# Substitutions in a minibinder against a ricin B lectin domain protein

The target was the ricin B lectin domain-containing protein from Trinickia symbiotica, possibly a single domain of it.

Target sequence: MAISATSVSPHANADPMRRLNTIDVDNYGANNPRFEMTQEFAACAKTVAGKGNFALERGWGEKYRYYELLSEDNCFYETKELRWLVTASRQEDNFRWQCRMRLTNRFDAEIRWFRTKVEVEPVDPVAPGASDLCTDGTLFKSAICESSDKASWERANCLNQDSDMHGNILIKLGGPPLPAAPASWSVNPLTTSASQ

Starting binder sequence: PEELREFLKRFQERQEERERRMAKDDRYPIPDDDDDDGDDDRNRRDDLVDPDLEREFRRHLMMYPPDEVIRAMQELDAE

Backbone model:
Amino acid sequence: MAISATSVSPHANADPMRRLNTIDVDNYGANNPRFEMTQEFAACAKTVAGKGNFALERGWGEKYRYYELLSEDNCFYETKELRWLVTASRQEDNFRWQCRMRLTNRFDAEIRWFRTKVEVEPVDPVAPGASDLCTDGTLFKSAICESSDKASWERANCLNQDSDMHGNILIKLGGPPLPAAPASWSVNPLTTSASQ
Amino acid sequence: PEELREFLKRFQERQEERERRMAKDDRYPIPDDDDDDGDDDRNRRDDLVDPDLEREFRRHLMMYPPDEVIRAMQELDAE
Repeated sequence: MAISATSVSPHANADPMRRLNTIDVDNYGANNPRFEMTQEFAACAKTVAGKGNFALERGWGEKYRYYELLSEDNCFYETKELRWLVTASRQEDNFRWQCRMRLTNRFDAEIRWFRTKVEVEPVDPVAPGASDLCTDGTLFKSAICESSDKASWERANCLNQDSDMHGNILIKLGGPPLPAAPASWSVNPLTTSASQ
Repeated sequence: PEELREFLKRFQERQEERERRMAKDDRYPIPDDDDDDGDDDRNRRDDLVDPDLEREFRRHLMMYPPDEVIRAMQELDAE
């Protein structure tokens, strides 16, 4: 019996049908924190290459490419979902904040088309009355879903709301302002804040 | 039905072609705070979804019920 007794070259299945999408993430602000995106979940969606993690220094952008699975795993009409832990950090003021970002492409049977939404939320609940930098426009300035239709590059806000624009997704990141340095006045805290 | 199958085949072929062409850098520095959107959009069109193909994709999904789309897709796999 020669090497392999079978001449079996398993027929590769026909290439599965997938739809390629791009998320364009911009971290342009001069005082923005560094962002780290750690992918936590994927359903009916798959990063084109690698694990879906990426990091963005200030002044940089990233094109994240993924497939919507169509013929695989009965995914054609199922919700495509990607989810990241988002960590923003800035050394100048020891800033650190965490958000969760979720992309969904949900098929809506009433319109027979997909609705896209980019949702952001804090990882930990914020105290009542406190600002939530994930949802108040500070860390995520915008998410714009573009039309794939030839008629125009129509755009719609898809940050925390559905859009039926099912083309590229444009995300602009931001950051809180840097605190002004104390000028010539003293700060006199009554409690000890120094600890080792 | 036959038109749907032919469309799905063309759609698959175009997506594979686009994937082959998108092996370029995904990272880029942005030297200015506010770029012209028009020029950036034109430079990124090779990375974008093909608008004509996507318009036809939407039309076919609106025209045909899900069962027919899935069946046509399965028939393409059987070819």

All structures and binding effects described here were computed, not measured, and only experiments could confirm them.

## L8F, L61R and I70F

Binder L8 lay against target M17, L61 against target F76, W113 and F114, and I70 against target Y77. The candidate changing all three was predicted to bind worse than the starting design, which remained the current lead. It could not be placed reliably on the target. A charged arginine among aromatic rings was a plausible cause, although either phenylalanine might also have fitted poorly.

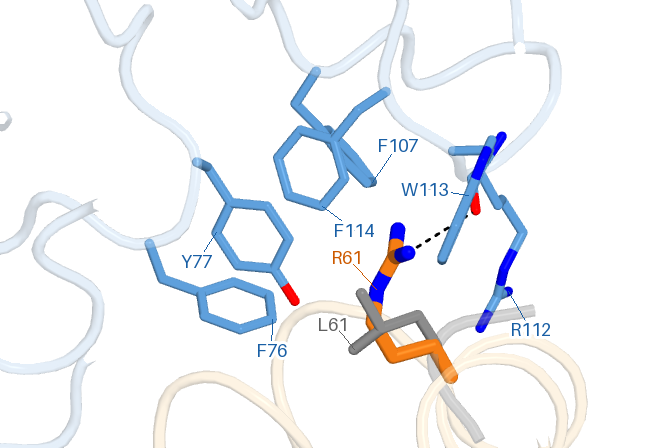
L61R, with the old side chain in gray, the new one in orange, and target residues including F76, W113 and F114 in blue. These views use one predicted model apiece and draw its polar contacts as dashes; a bond that most other predictions lack is treated as absent in the text.

## R27L, D52P and R55N

Binder R27, on the strand, formed a salt bridge with target E62, as did R55 of helix 3 with target D149. Loop residue D52 had no lasting contact. Predicted affinity was essentially unchanged, and the substitutions were not kept. L27 rested on target W60 and E62, while N55 only grazed D149. Both bridges seemed dispensable, unless gains masked their loss.

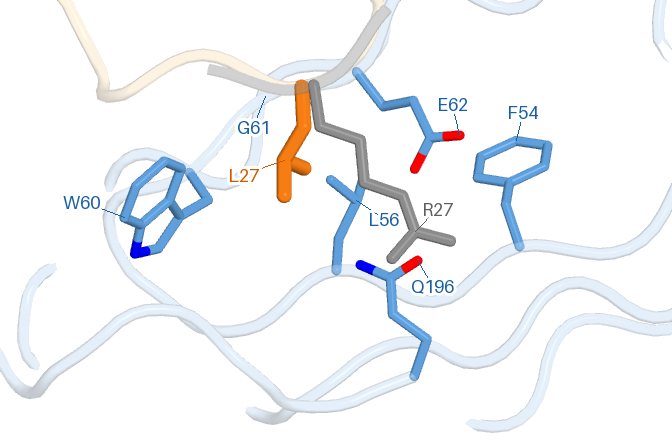
R27L beside target W60, G61 and E62.

## E54Y

E54, in binder helix 3, paired with target R19 and touched target S148. Tyrosine was predicted to destabilize the complex and was dropped. It hydrogen-bonded to R19 and lay against target R19, S148 and D149, but this broader contact apparently could not replace a negative charge beside the arginine.

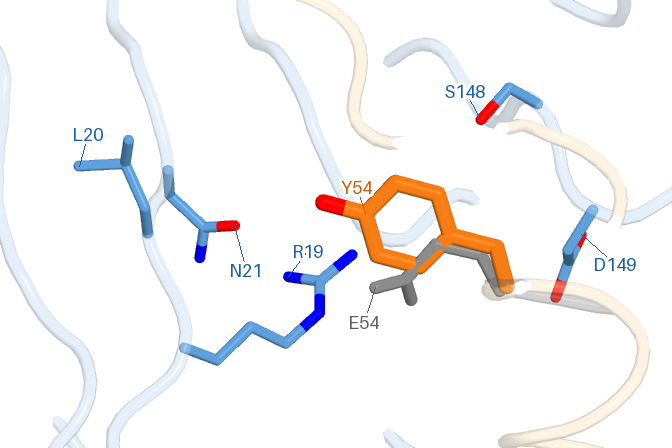
E54Y with target R19, S148 and D149.

## R55H

Binder R55 leaned on target D149 and formed a salt bridge with it. With histidine the predicted effect was neutral, so the current lead stood. H55 still touched D149 without the bridge, suggesting that this charge pair added little.

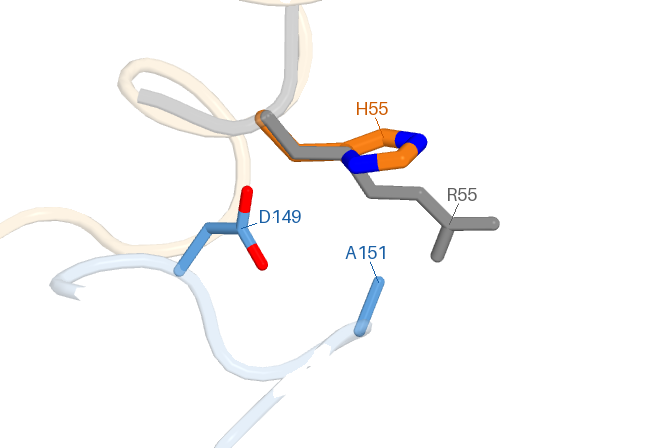
R55H near target D149 and A151.

## R45D

R45, in the loop after binder helix 2, rested against target W153. Reversing its charge was expected neither to help nor to hurt, and arginine stayed. D45 merely brushed target K150, so the tryptophan contact appeared expendable.

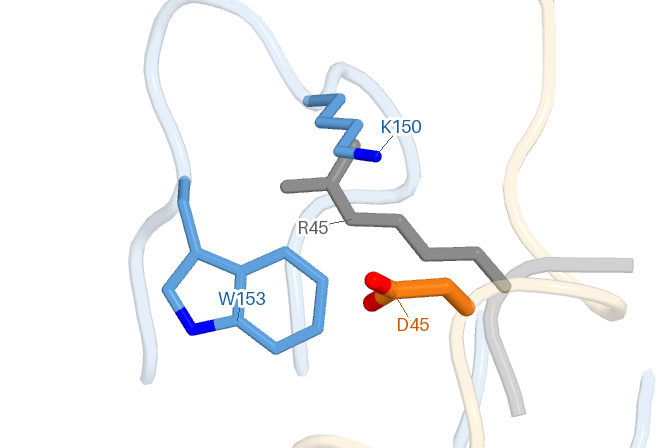
R45D with target K150 and W153.

## M73F

M73, in binder helix 4, nestled among target M17, L70, S71 and F76. Predicted affinity was lower with phenylalanine, and methionine was retained. The ring touched the same residues, but a backbone hydrogen bond to target R112 gave way at binder M62, with new ones at L61 and Y64. A rigid ring may have forced a shift that flexible methionine avoided.

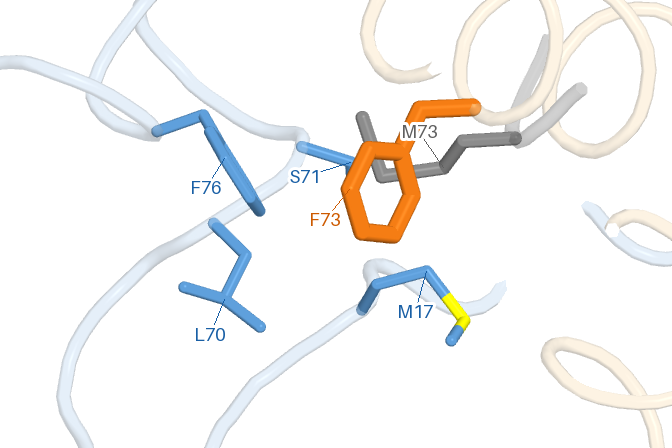
M73F among target M17, L70, S71 and F76.

## R45M

This candidate replaced binder R45, next to target W153, with a long uncharged side chain. It was predicted to bind about as well as the current lead and was not adopted. M45 lay against target K150 instead, implying that this pose did not depend on the charge.

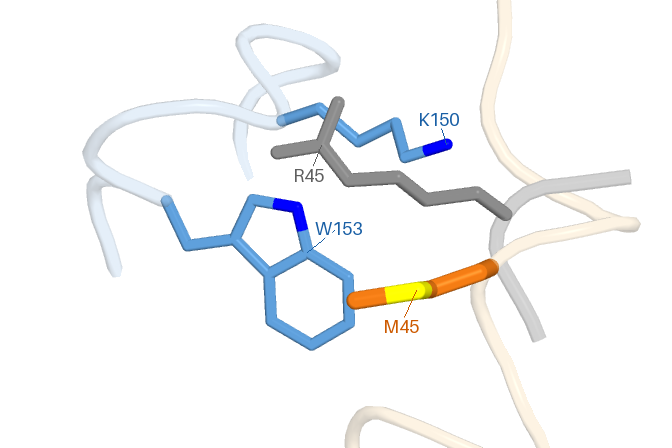
R45M beside target K150 and W153.

## Y28K, I30K and P65V

Binder Y28 hydrogen-bonded to target D24 and D26, while binder I30 covered target D26, Y28 and W60. Their backbones paired with target G61 and G59, respectively. Binder P65 skimmed target R112. The predicted effect was strongly negative, and the candidate was discarded. No dependable pose emerged. The lysines may have disrupted the packing that supported the strand pairing, though the proline's loss could have contributed.

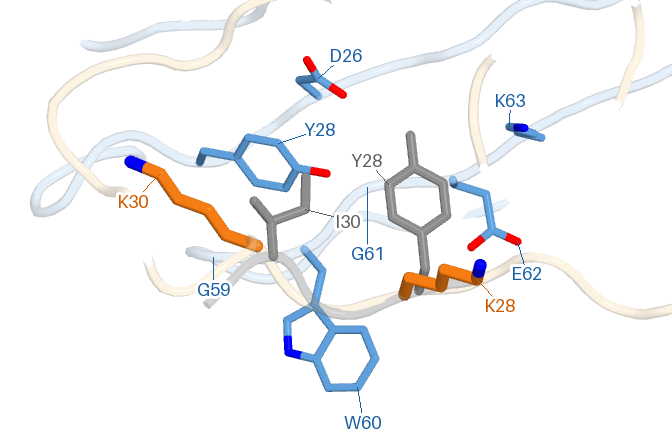
Y28K and I30K against target D26, Y28 and G59 through K63.

## R45L

Branched, nonpolar leucine took the place of binder R45 beside target W153. Predicted affinity hardly moved, leaving the current lead in place. L45 had no persistent target contact. Together with aspartate and methionine, it suggested that this side chain mattered little in the starting design.

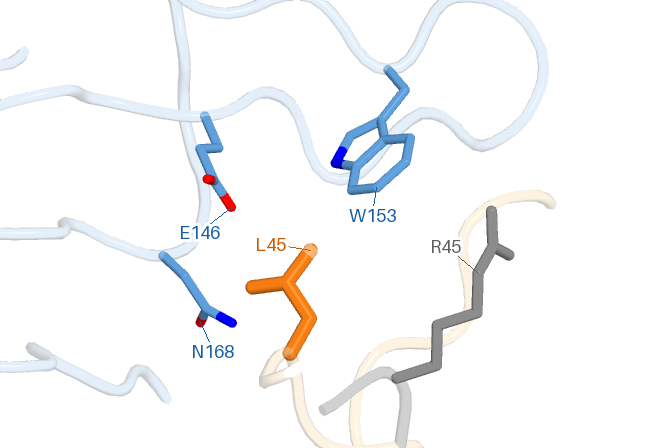
R45L near target E146, W153 and N168, with the old binder overlaid on the new pose.

## Q15E, E16I and F57H

In binder helix 1, Q15 lightly touched target R18, R19 and L20, and E16 sat near the similarly charged target D15. F57, in helix 3, contacted target F76 and W113. This combination was predicted to bind much worse and was rejected. Its placement was too uncertain to read contacts from. Putting polar histidine on an aromatic patch was a likely cost, but could not be separated from the helix 1 changes.

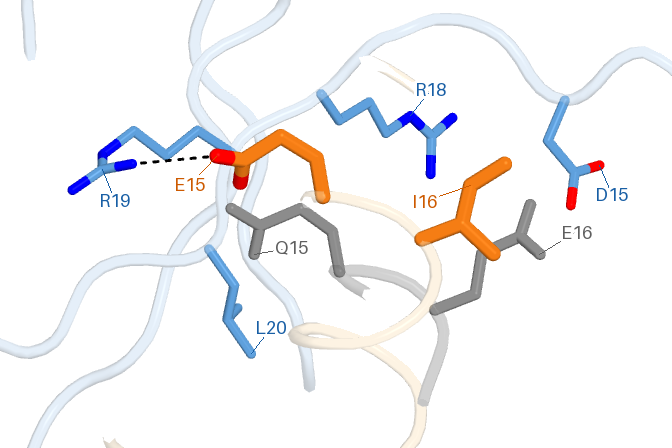
Q15E and E16I with target D15, R18, R19 and L20.

## D35P

Binder D35 lay in the acidic loop before helix 2 and made no stable target contact. Proline was predicted to stabilize the complex greatly, and this candidate became the current lead.

P35 itself only grazed target K172. Farther along the binder, D41 settled against target R155, and R44 and R45 gained salt bridges to target D26 and D24, respectively. Binder P51 lost its packing against target K150, and R55 its bridge to target D149. Proline restricts the backbone, so it probably helped by shaping the loop and positioning the residues that followed.

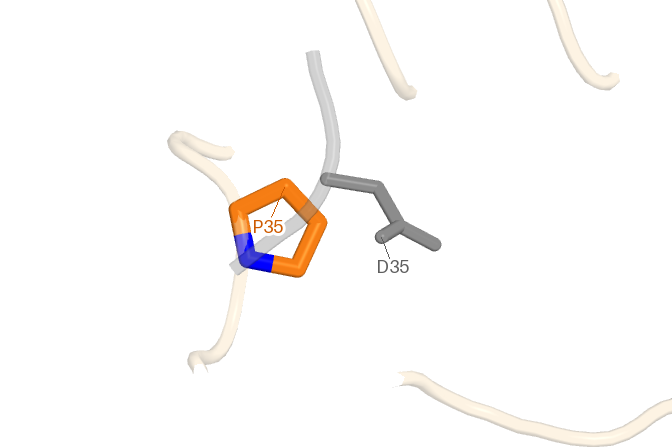
D35P, with no target residue near enough to be drawn.

## Q12K, M22A and I30A

In the new lead, binder Q12 touched target M17, M22 lay on target L20 and R65, and I30 spanned target D26, Y28, G59 and W60. These substitutions were expected to hurt and were not carried forward. K12 kept M17 and hydrogen-bonded to the target D15 backbone. However, A22 lost L20, A30 lost D26 and W60, and binder R45 lost bridges to target D24 and E146. Reduced nonpolar coverage was a reasonable explanation, though neither alanine was tested alone.

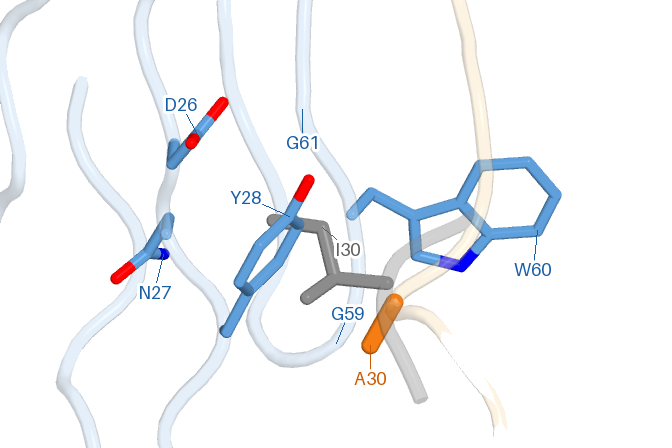
I30A with target D26, Y28, G59 and W60.

## D25S, G38E and E54D

Binder loop residue D25 had no regular partner, and G38, in helix 2, scarcely reached target W153 and R155. E54 bridged to target R19 and contacted target D149. Predicted affinity was higher, and all three substitutions joined D35P in the current lead.

S25 stayed clear of the target, whereas E38 lay against W153 and R155. D54 preserved the R19 bridge, touched target W113 and hydrogen-bonded to the target S148 backbone, despite sitting near negatively charged D149. Binder D46 also gained a bridge to target R65, while binder R58 lost one to target D164. Either the added side chain at 38 or the shorter acid at 54 could have produced the gain.

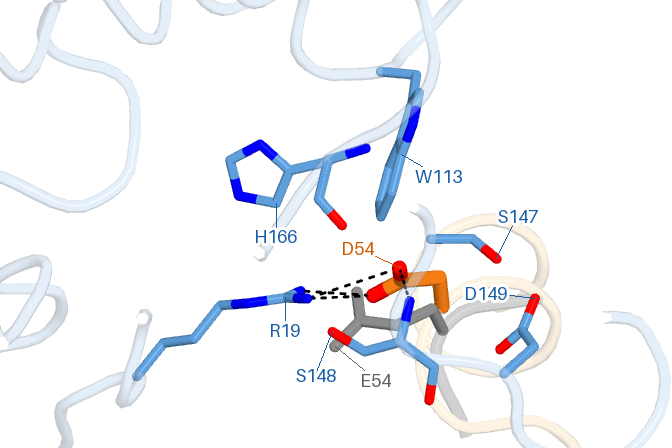
E54D among target R19, W113, S148 and D149.

## K24E, I30A and V49F

All three positions lay in binder loops. K24 had no steady partner, I30 covered target D26 through Y28 and G59 through G61, and V49 brushed target K150. The candidate was predicted to bind far worse, so the current lead was kept. E24 remained unengaged, and F49 reached target S148, K150 and W153. A30 held its backbone bond but gave up target D26, N27 and G61. Elsewhere, binder R18 lost packing with target L20 and its bond to S148, and binder D36 lost its bridge to target K172. These losses presumably outweighed the new aromatic contacts.

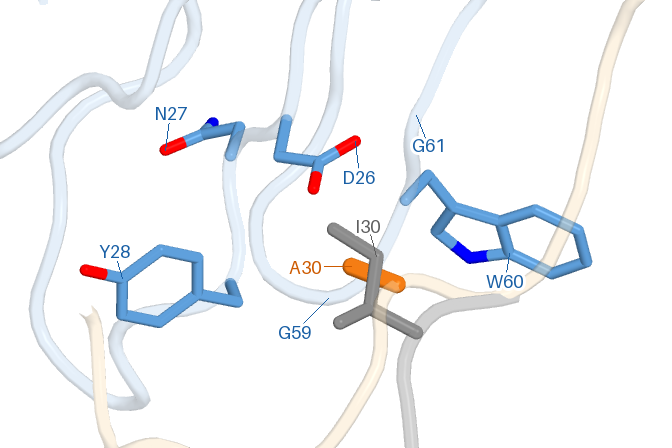
I30A facing target D26 through Y28 and G59 through G61.

## I30Q, R42M and D47E

Binder I30 occupied the patch around target Y28 and W60. R42, in helix 2, touched target W153 and hydrogen-bonded to the target K150 backbone, while loop residue D47 bonded to target N168. The predicted effect was negative, and none was retained. Q30 made only glancing contact and lost the backbone bond to target G59, while M42 and E47 had no consistent partners. Polar glutamine probably suited the aromatic patch poorly, but any of these losses could have counted.

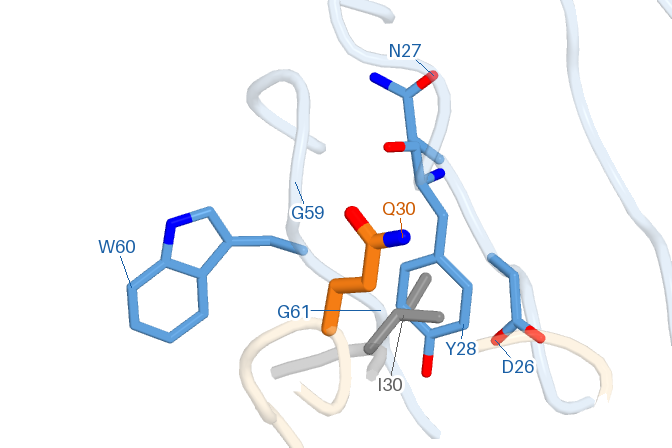
I30Q beside target Y28, G59 and W60.

## R18Q

R18, in binder helix 1, lay along target L20 and hydrogen-bonded to its backbone and to target S148, although positively charged target R19 was close. Glutamine was predicted to destabilize the complex severely, and arginine was kept. Q18 only skimmed L20, and the bridge from binder D36 to target K172 also disappeared. Arginine's reach and hydrogen bonding seemed to be worth more than relief from charge repulsion.

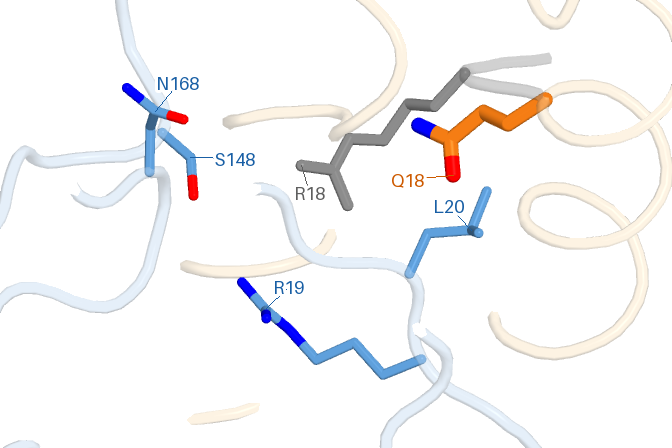
R18Q with target R19, L20, S148 and N168.

## The design with D25S, D35P, G38E and E54D

The best design overall carried these four substitutions. It was predicted to bind far better than the starting design, with a confidently modelled interface.

Final binder sequence: PEELREFLKRFQERQEERERRMAKSDRYPIPDDDPDDEDDDRNRRDDLVDPDLDREFRRHLMMYPPDEVIRAMQELDAE

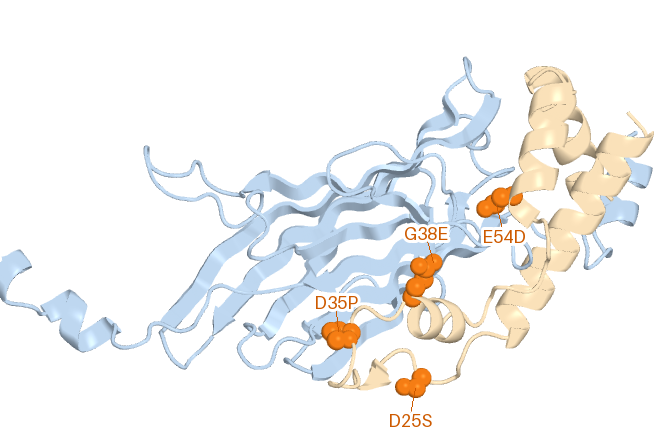
The whole final complex, with the target in pale blue, the binder in pale orange, and side chains that differ from the start as orange spheres.

Among single substitutions, the predictions favored proline at binder position 35, arginine over glutamine at 18, and flexible methionine over phenylalanine at 73. Position 54 did best with an acid facing target R19, and aspartate there was favored in combination with S25 and E38.

Evidence from grouped substitutions was less direct. It supported keeping binder Y28 and I30 along the target strand containing W60, since every candidate that shrank I30 or made it polar was predicted to bind worse. It also supported nonpolar F57 and L61 against target F76 and W113, and argued against charged or polar replacements there.

Binder positions 27, 45 and 55 tolerated change in the starting design, although R45 later gained salt bridges and was not retested. Overall, the predictions favored a proline-constrained loop and preserved nonpolar packing, and disfavored every candidate that introduced phenylalanine or tyrosine.